Student: The target is an S-protein homolog from Oleaceae, with this sequence: MMGSFDIKLVMLSVNLLFVTLLEAYPESHVTIIGRVEKGTLTIHCYSGDNDLGIRNLAYDRSFEFSFVPNILGNTKFFCTFTTQFGSGNYAVYDHKMETERCGLNCVWYIEEKGPCLVLNPEKNLWCQPWKNPGKWLHETHQN

The starting design is a 68-residue minibinder: MEITIRIRMSDEDADALVAGIRERVPDEAEREKALRLVAENAYEDGDKIVVKLLEEDADVILRTAERR

How does it sit on the target?

Tutor: The structures and outcomes here are all computed, so they describe predicted interface quality with no experiment behind them. The binder's first strand pairs with a target strand, through backbone hydrogen bonds from Thr4 to target Ser66 and from Arg6 to target Glu64. Binder Met1, Ile3, Ile5 and Leu62 cover a surface rich in phenylalanine. Around them, binder Arg6, Arg8, Asp13 and Asp59 form salt bridges with target Glu27, Glu64, Arg61 and Arg55, respectively. This design is the baseline until a mutant beats it and takes over.

Student: What happens with D13T, L62K and E66M together?

Tutor: Binder Asp13 pairs with target Arg61, Leu62 rests against target Arg55 and Phe63, and Glu66 grazes target Arg55 and Asn56. The mutant comes out far behind in the prediction, with no reliable placement on the target. Losing a salt bridge and putting lysine beside an arginine could both hurt, but the edits cannot be judged separately.

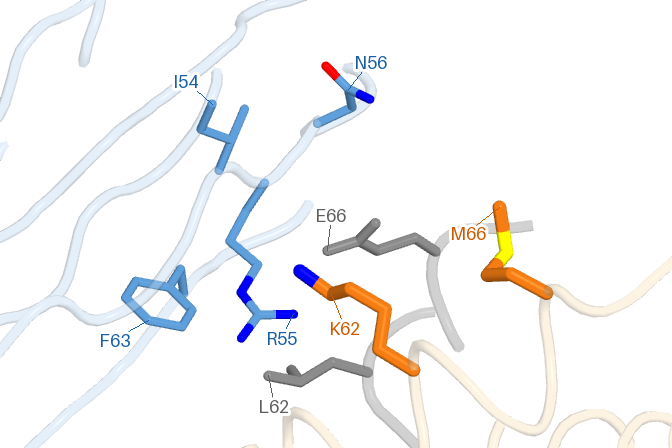
L62K and E66M near target Ile54, Arg55, Asn56 and Phe63, with old side chains gray, new ones orange and target residues blue. Only one of the repeated predictions is pictured each time, with dashes for its possible hydrogen bonds; a bond that most other predictions lack is treated as absent in the text.

Student: And D13E alone?

Tutor: Asp13, in the binder's first helix, makes that salt bridge to target Arg61. Glutamate comes out ahead in the prediction, so D13E enters the baseline. The bridge remains, and the extra methylene may let the carboxylate meet the arginine more comfortably.

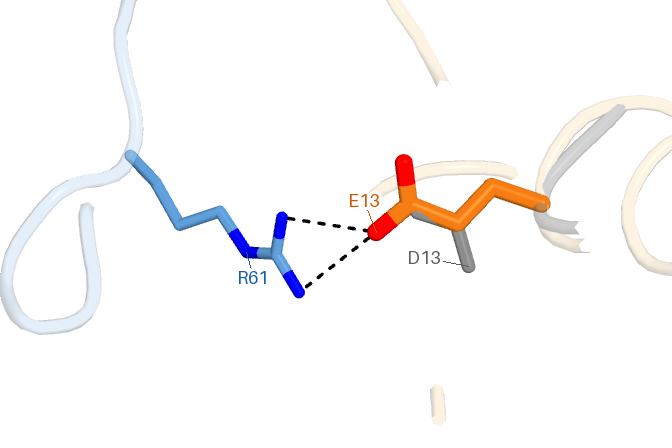
D13E beside target Arg61.

Student: What about E13V at the same position?

Tutor: This replaces the acid now paired with target Arg61. The mutant falls far behind and has no dependable pose, so glutamate stays. Valine is short and uncharged, which suggests that this site needs a negative charge with enough reach.

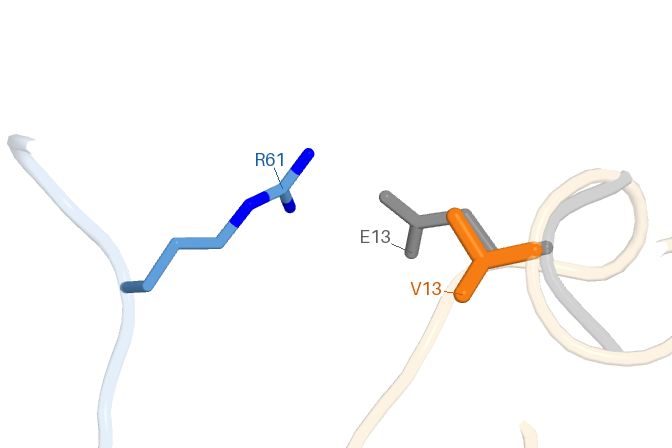
E13V with target Arg61.

Student: How does the charge reversal R22E fare?

Tutor: Binder Arg22, further along the first helix, only brushes target Phe5. The prediction puts the mutant about level, and the baseline is unchanged. Glu22 makes no lasting target contact, though binder Ile3 picks up target Phe67. Position 22 is probably too peripheral for its charge to matter much.

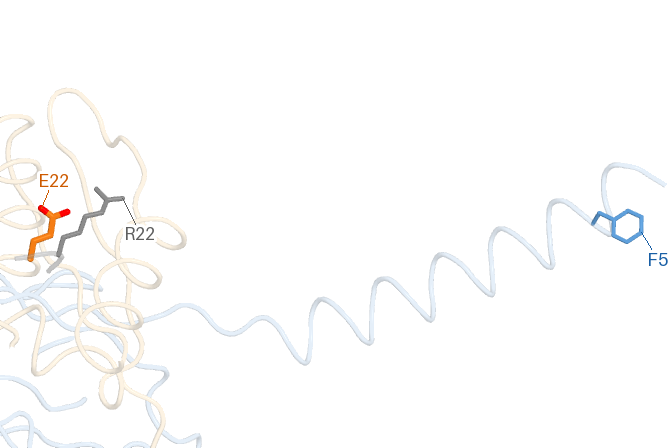
R22E near target Phe5.

Student: What does I5V do in the binder's first strand?

Tutor: Ile5 lies against target Phe63. Valine comes out ahead and is carried forward. It touches the same ring with one carbon fewer, while binder Glu55 loses its hydrogen bond to target Asn50. Both side chains are branched, hydrophobic and suited to strands, and the contacts do not explain the gain.

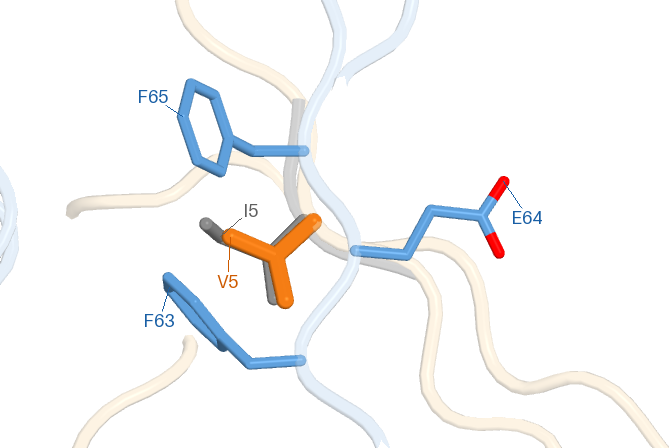
I5V alongside target Phe63, Glu64 and Phe65.

Student: And its neighbor, with R6F?

Tutor: Binder Arg6 bridges to target Glu27, hydrogen-bonds to target Ser66, and meets target Glu64 through both packing and backbone pairing. This mutant lands far behind in the prediction and is set aside. Phe6 keeps the backbone bond and lies across target His29, Glu64, Phe65 and Ser66, but arginine's polar contacts vanish, and binder Glu66 stops packing against target Arg55. In this background, the new packing apparently fails to repay those losses.

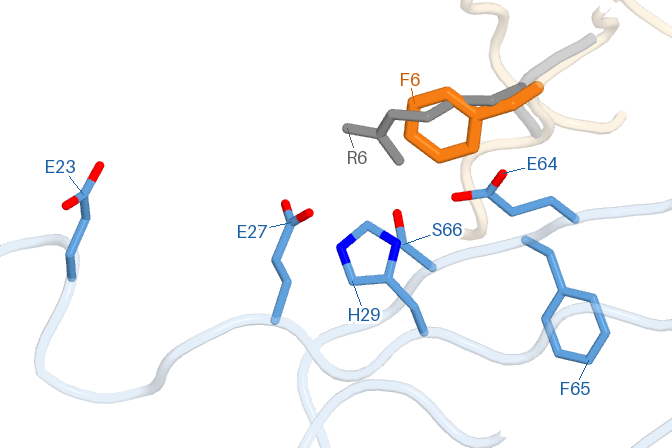
R6F among target Glu23, Glu27, His29, Glu64, Phe65 and Ser66.

Student: What comes of T4S?

Tutor: Binder Thr4 pairs with target Ser66, backbone to backbone. Serine comes out roughly even, so threonine stays. The pairing survives, and binder Lys52 gains a salt bridge to target Glu27. A main-chain contact presumably has little need of threonine's methyl group.

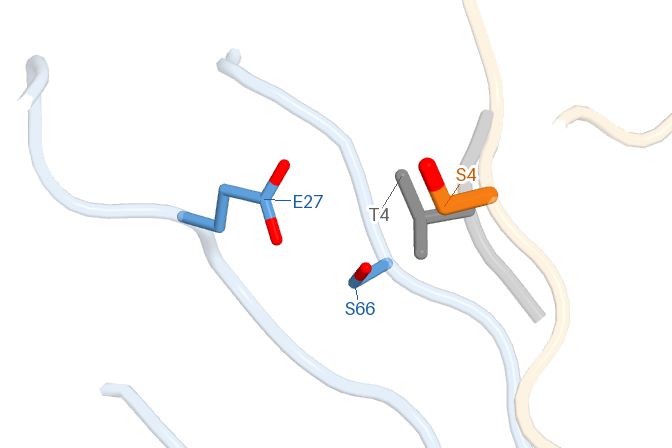
T4S with target Glu27 and Ser66.

Student: Suppose V5N, D15Y and D59E are combined.

Tutor: In the baseline, Val5 touches target Phe63, Asp15 has no stable target partner, and Asp59 bridges to target Arg55. The combination trails far behind, without a trustworthy pose. A polar asparagine against an aromatic ring is a plausible cause, though either of the other edits could contribute.

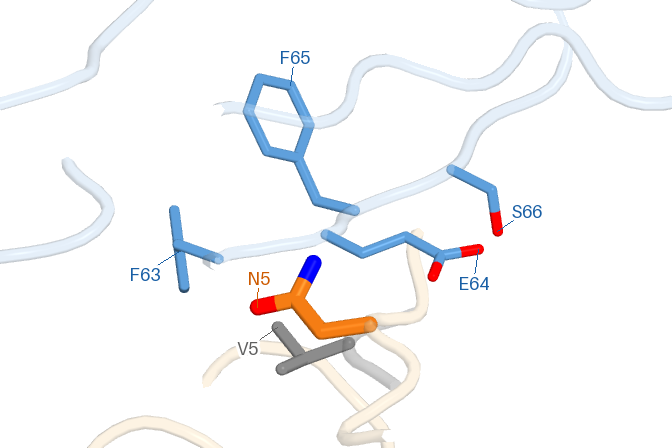
V5N beside target Phe63, Glu64, Phe65 and Ser66.

Student: What about R68L, at the binder's C-terminus?

Tutor: Arg68 sits close to target Arg61, positive beside positive. The mutant comes out far ahead in the prediction and becomes the baseline. Leu68 has no persistent contact with the target, so the likely benefit is relief from repulsion. An edit can improve a modelled interface without adding any contact.

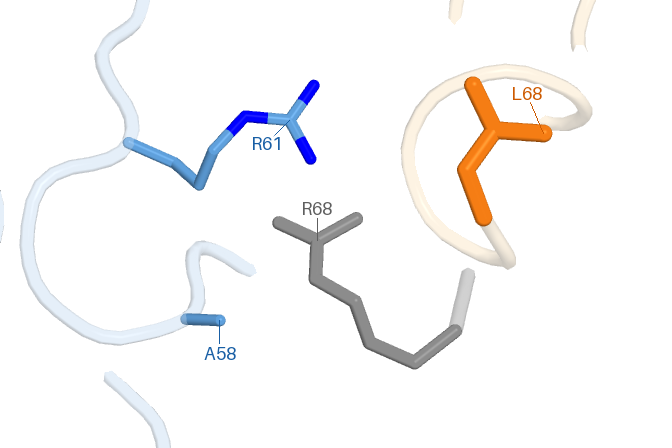
R68L near target Ala58 and Arg61.

Student: How do R6D, R8K and L62Y do as a set?

Tutor: Binder Arg6 engages target Glu27, Glu64 and Ser66, Arg8 bridges to target Glu64, and Leu62 leans on target Arg55 and Phe63. The set comes out far behind, and its placement is too uncertain to read contacts from. Aspartate may be repelled by the target's glutamates, and tyrosine may crowd the leucine's site, but this mutant isolates neither effect.

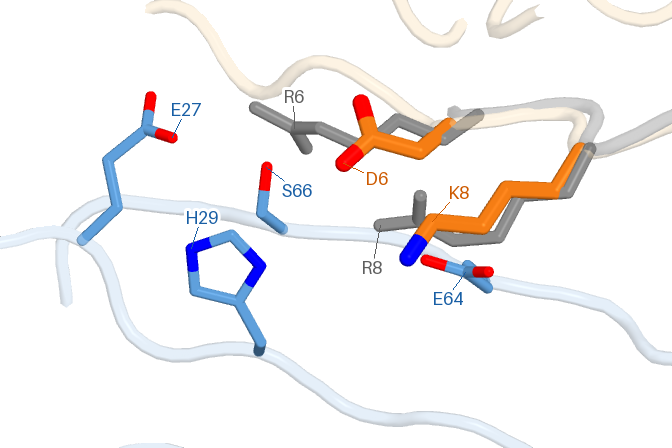
R6D and R8K with target Glu27, His29, Glu64 and Ser66.

Student: And L62F by itself?

Tutor: Leu62 reaches from the binder's third helix to target Arg55 and Phe63. Phenylalanine puts the design far behind in the prediction, so leucine remains. The ring touches the same residues, which leaves the contacts silent on the cause. Perhaps a larger, flatter side chain fits this space poorly, however hydrophobic it is.

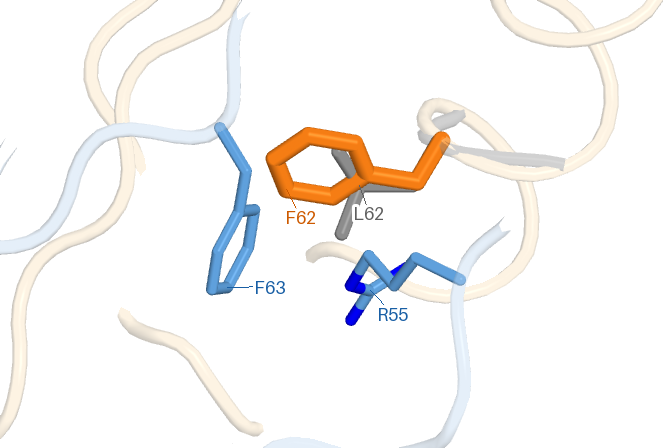
L62F against target Arg55 and Phe63.

Student: What happens with I3Y?

Tutor: Binder Ile3 nestles among target Asn50, Leu52, Phe65, Phe67 and Phe77. The mutant drops far behind, and no convincing bound arrangement emerges. This largely hydrophobic hollow probably cannot accommodate tyrosine's long ring and polar hydroxyl.

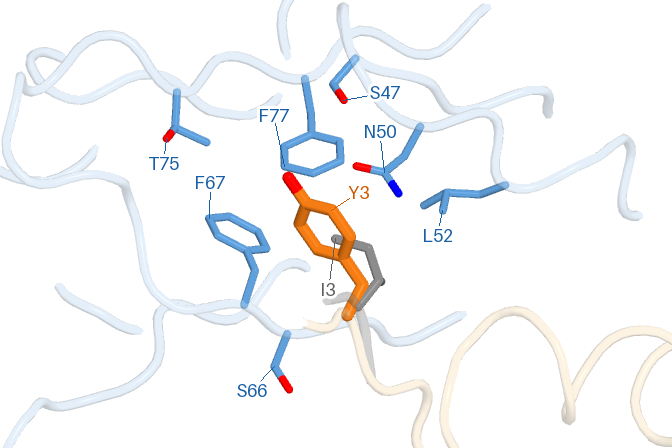
I3Y amid target Ser47, Asn50, Leu52, Ser66, Phe67, Thr75 and Phe77.

Student: Where does E66S come out?

Tutor: In the current baseline, Glu66 lies along target Arg55 and Asn56 and hydrogen-bonds to the latter's backbone. Serine comes out far behind. It only skims target Asn56, and binder Asp59 also loses its bridge to target Arg55. The longer glutamate may both reach the target's backbone and hold that arginine in position for its other partner.

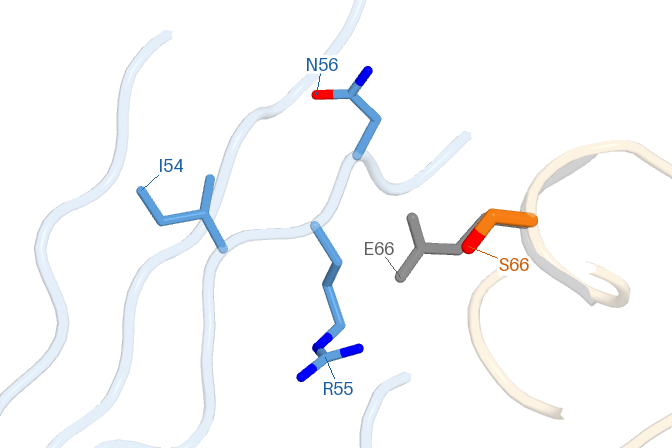
E66S near target Ile54, Arg55 and Asn56.

Student: What if V5I restores the starting residue?

Tutor: Binder Val5 contacts target Phe63. The two versions come out about level, so the baseline keeps valine. Ile5 meets the same ring, and the hydrogen bond from binder Glu55 to target Asn50 returns. Valine's earlier advantage seems to depend on the rest of the design, or may simply not be robust.

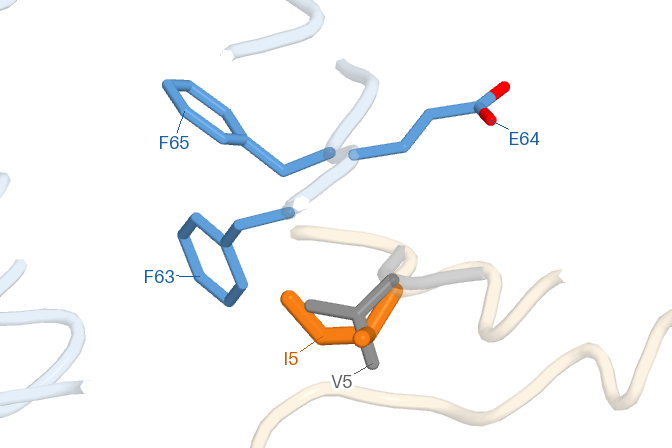
V5I alongside target Phe63, Glu64 and Phe65.

Student: And E55N, in the third helix?

Tutor: Binder Glu55 currently rests on target Leu52. The prediction is essentially a tie, and the edit is not kept. Asn55 still touches that leucine, although binder Leu62 loses contact with target Phe63. The charge at position 55 appears dispensable here.

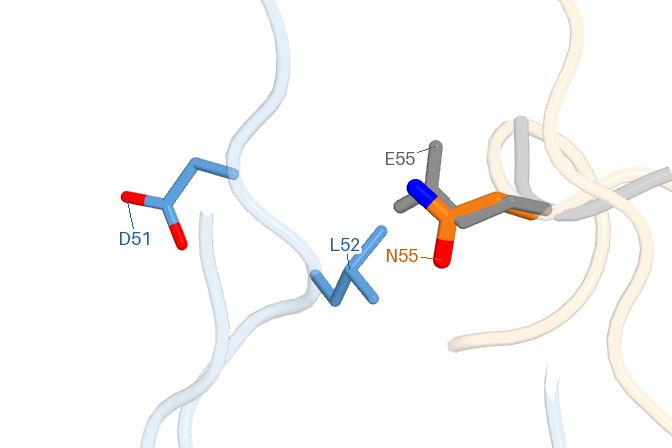
E55N beside target Asp51 and Leu52.

Student: What about V5I, R6F and A65F together?

Tutor: Binder Val5 touches target Phe63, Arg6 engages target Glu27, Glu64 and Ser66, and Ala65 scarcely reaches target Arg61. This mutant comes out ahead in the prediction, and all three edits enter the baseline. Ile5 stays on target Phe63, while Phe6 covers target His29, Glu64, Phe65 and Ser66 with its backbone pairing intact. The binder's own Phe65 packs against target Arg61 and makes a backbone hydrogen bond to it, and binder Glu55 regains its bond to target Asn50.

Alone, V5I is neutral and R6F falls far behind, so A65F is a tempting explanation, since aromatic rings sit well against arginine. But no mutant isolates it, and the lone R6F result comes from a baseline that still has Arg68. The gain belongs to the combination.

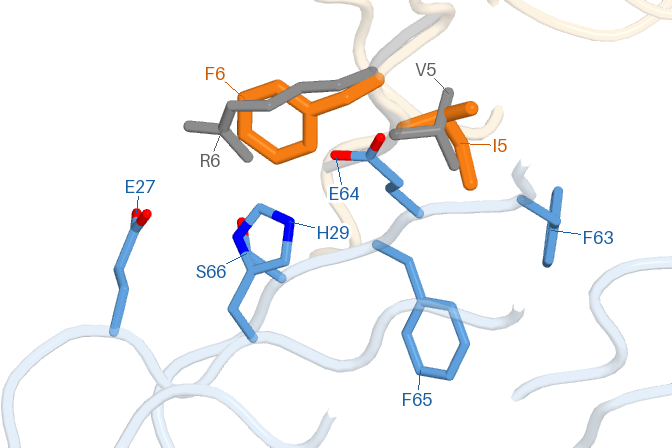
R6F and V5I with target Glu27, His29, Phe63, Glu64, Phe65 and Ser66.

Student: How does F65Y on the binder compare?

Tutor: Binder Phe65 has its packing and backbone bond with target Arg61. Tyrosine finishes about even, leaving phenylalanine in the baseline. Both interactions persist, so the added hydroxyl seems to make little difference.

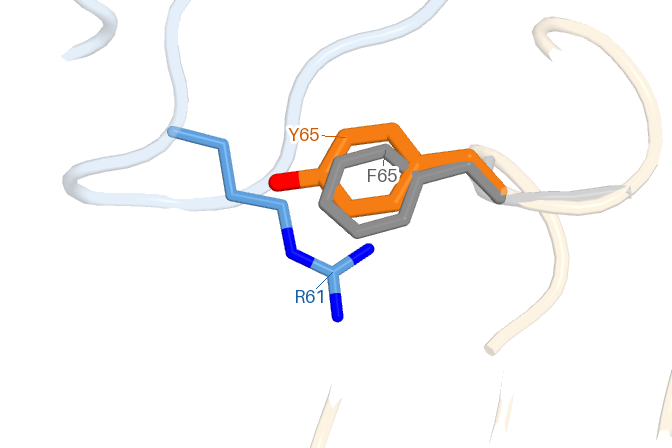
F65Y against target Arg61.

Student: What does M1L do at the N-terminus?

Tutor: Binder Met1 lies over target Phe67, Thr75 and Phe77, and its backbone hydrogen-bonds to target Asn50. Leucine comes out behind in the prediction, so methionine stays. Leu1 retains the hydrogen bond and the aromatic contacts but misses target Thr75. Methionine's longer, flexible chain probably follows this surface more fully.

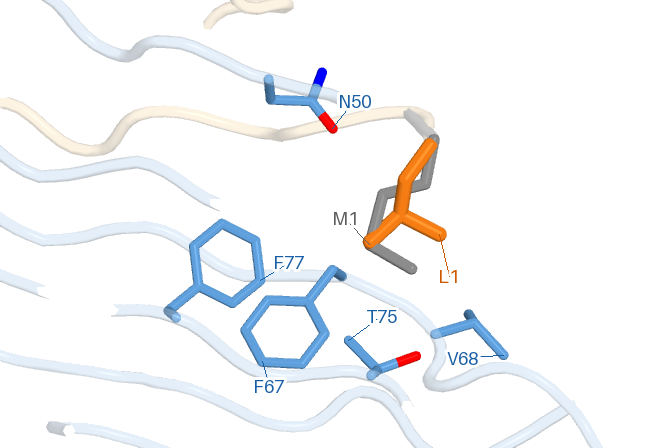
M1L among target Asn50, Phe67, Val68, Thr75 and Phe77.

Student: And R8Q?

Tutor: Binder Arg8 forms a salt bridge with target Glu64. The mutant falls behind the baseline and is not adopted. Gln8 makes only a glancing contact with target Ser62, and the missing charge pair is the likely cost.

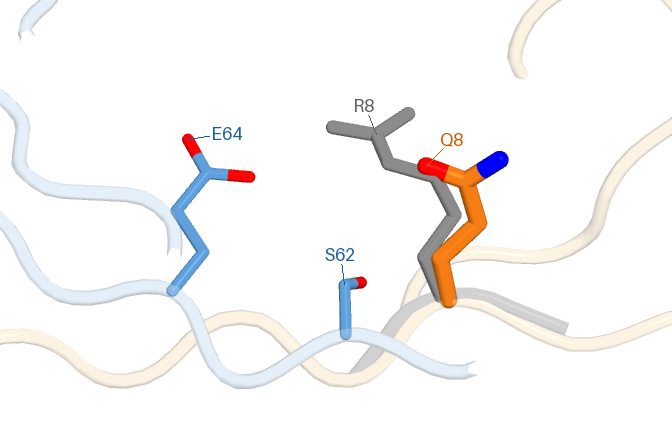
R8Q near target Ser62 and Glu64.

Student: Which design is best overall?

Tutor: The one carrying R6F, D13E, A65F and R68L, with position 5 back at isoleucine. It comes out far ahead of the start, and its interface is predicted with confidence. Its sequence is: MEITIFIRMSDEEADALVAGIRERVPDEAEREKALRLVAENAYEDGDKIVVKLLEEDADVILRTFERL

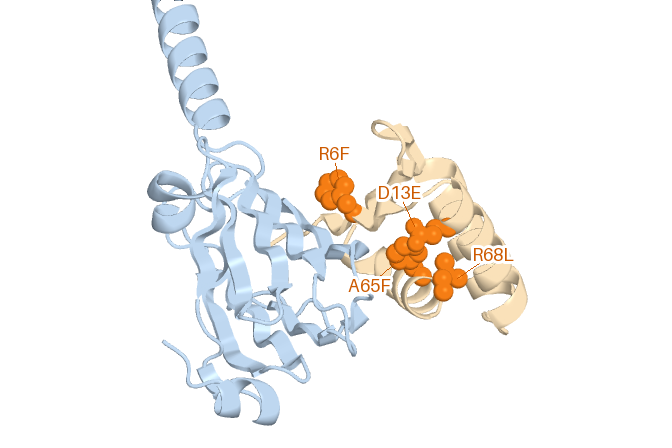
The whole final complex, with the target pale blue, the binder pale orange and side chains that differ from the start as orange spheres.

Student: So what does this target want from a binder?

Tutor: The predictions favor a strand paired with target Glu64 and Ser66, next to hydrophobic side chains of the right shape. On the binder, that means a flexible methionine at position 1, isoleucine at 3, valine or isoleucine at 5, and leucine at 62. Tyrosine at 3 and phenylalanine at 62 are costly, even though the target surface there is aromatic.

They also favor complementary charges around that patch: binder Arg8 for target Glu64, binder Glu13 for target Arg61, and binder Asp59 and Glu66 around target Arg55, although Asp59 is never varied alone. Phenylalanine or tyrosine at binder position 65 fits against target Arg61, while phenylalanine at 6 is supported only in company with Ile5 and that ring. Binder positions 4, 22 and 55 tolerate the edits tried. For predicted binding, avoid removing the charge at 8 or 13, cutting Glu66 down to serine, or leaving a positive side chain at 68 beside target Arg61.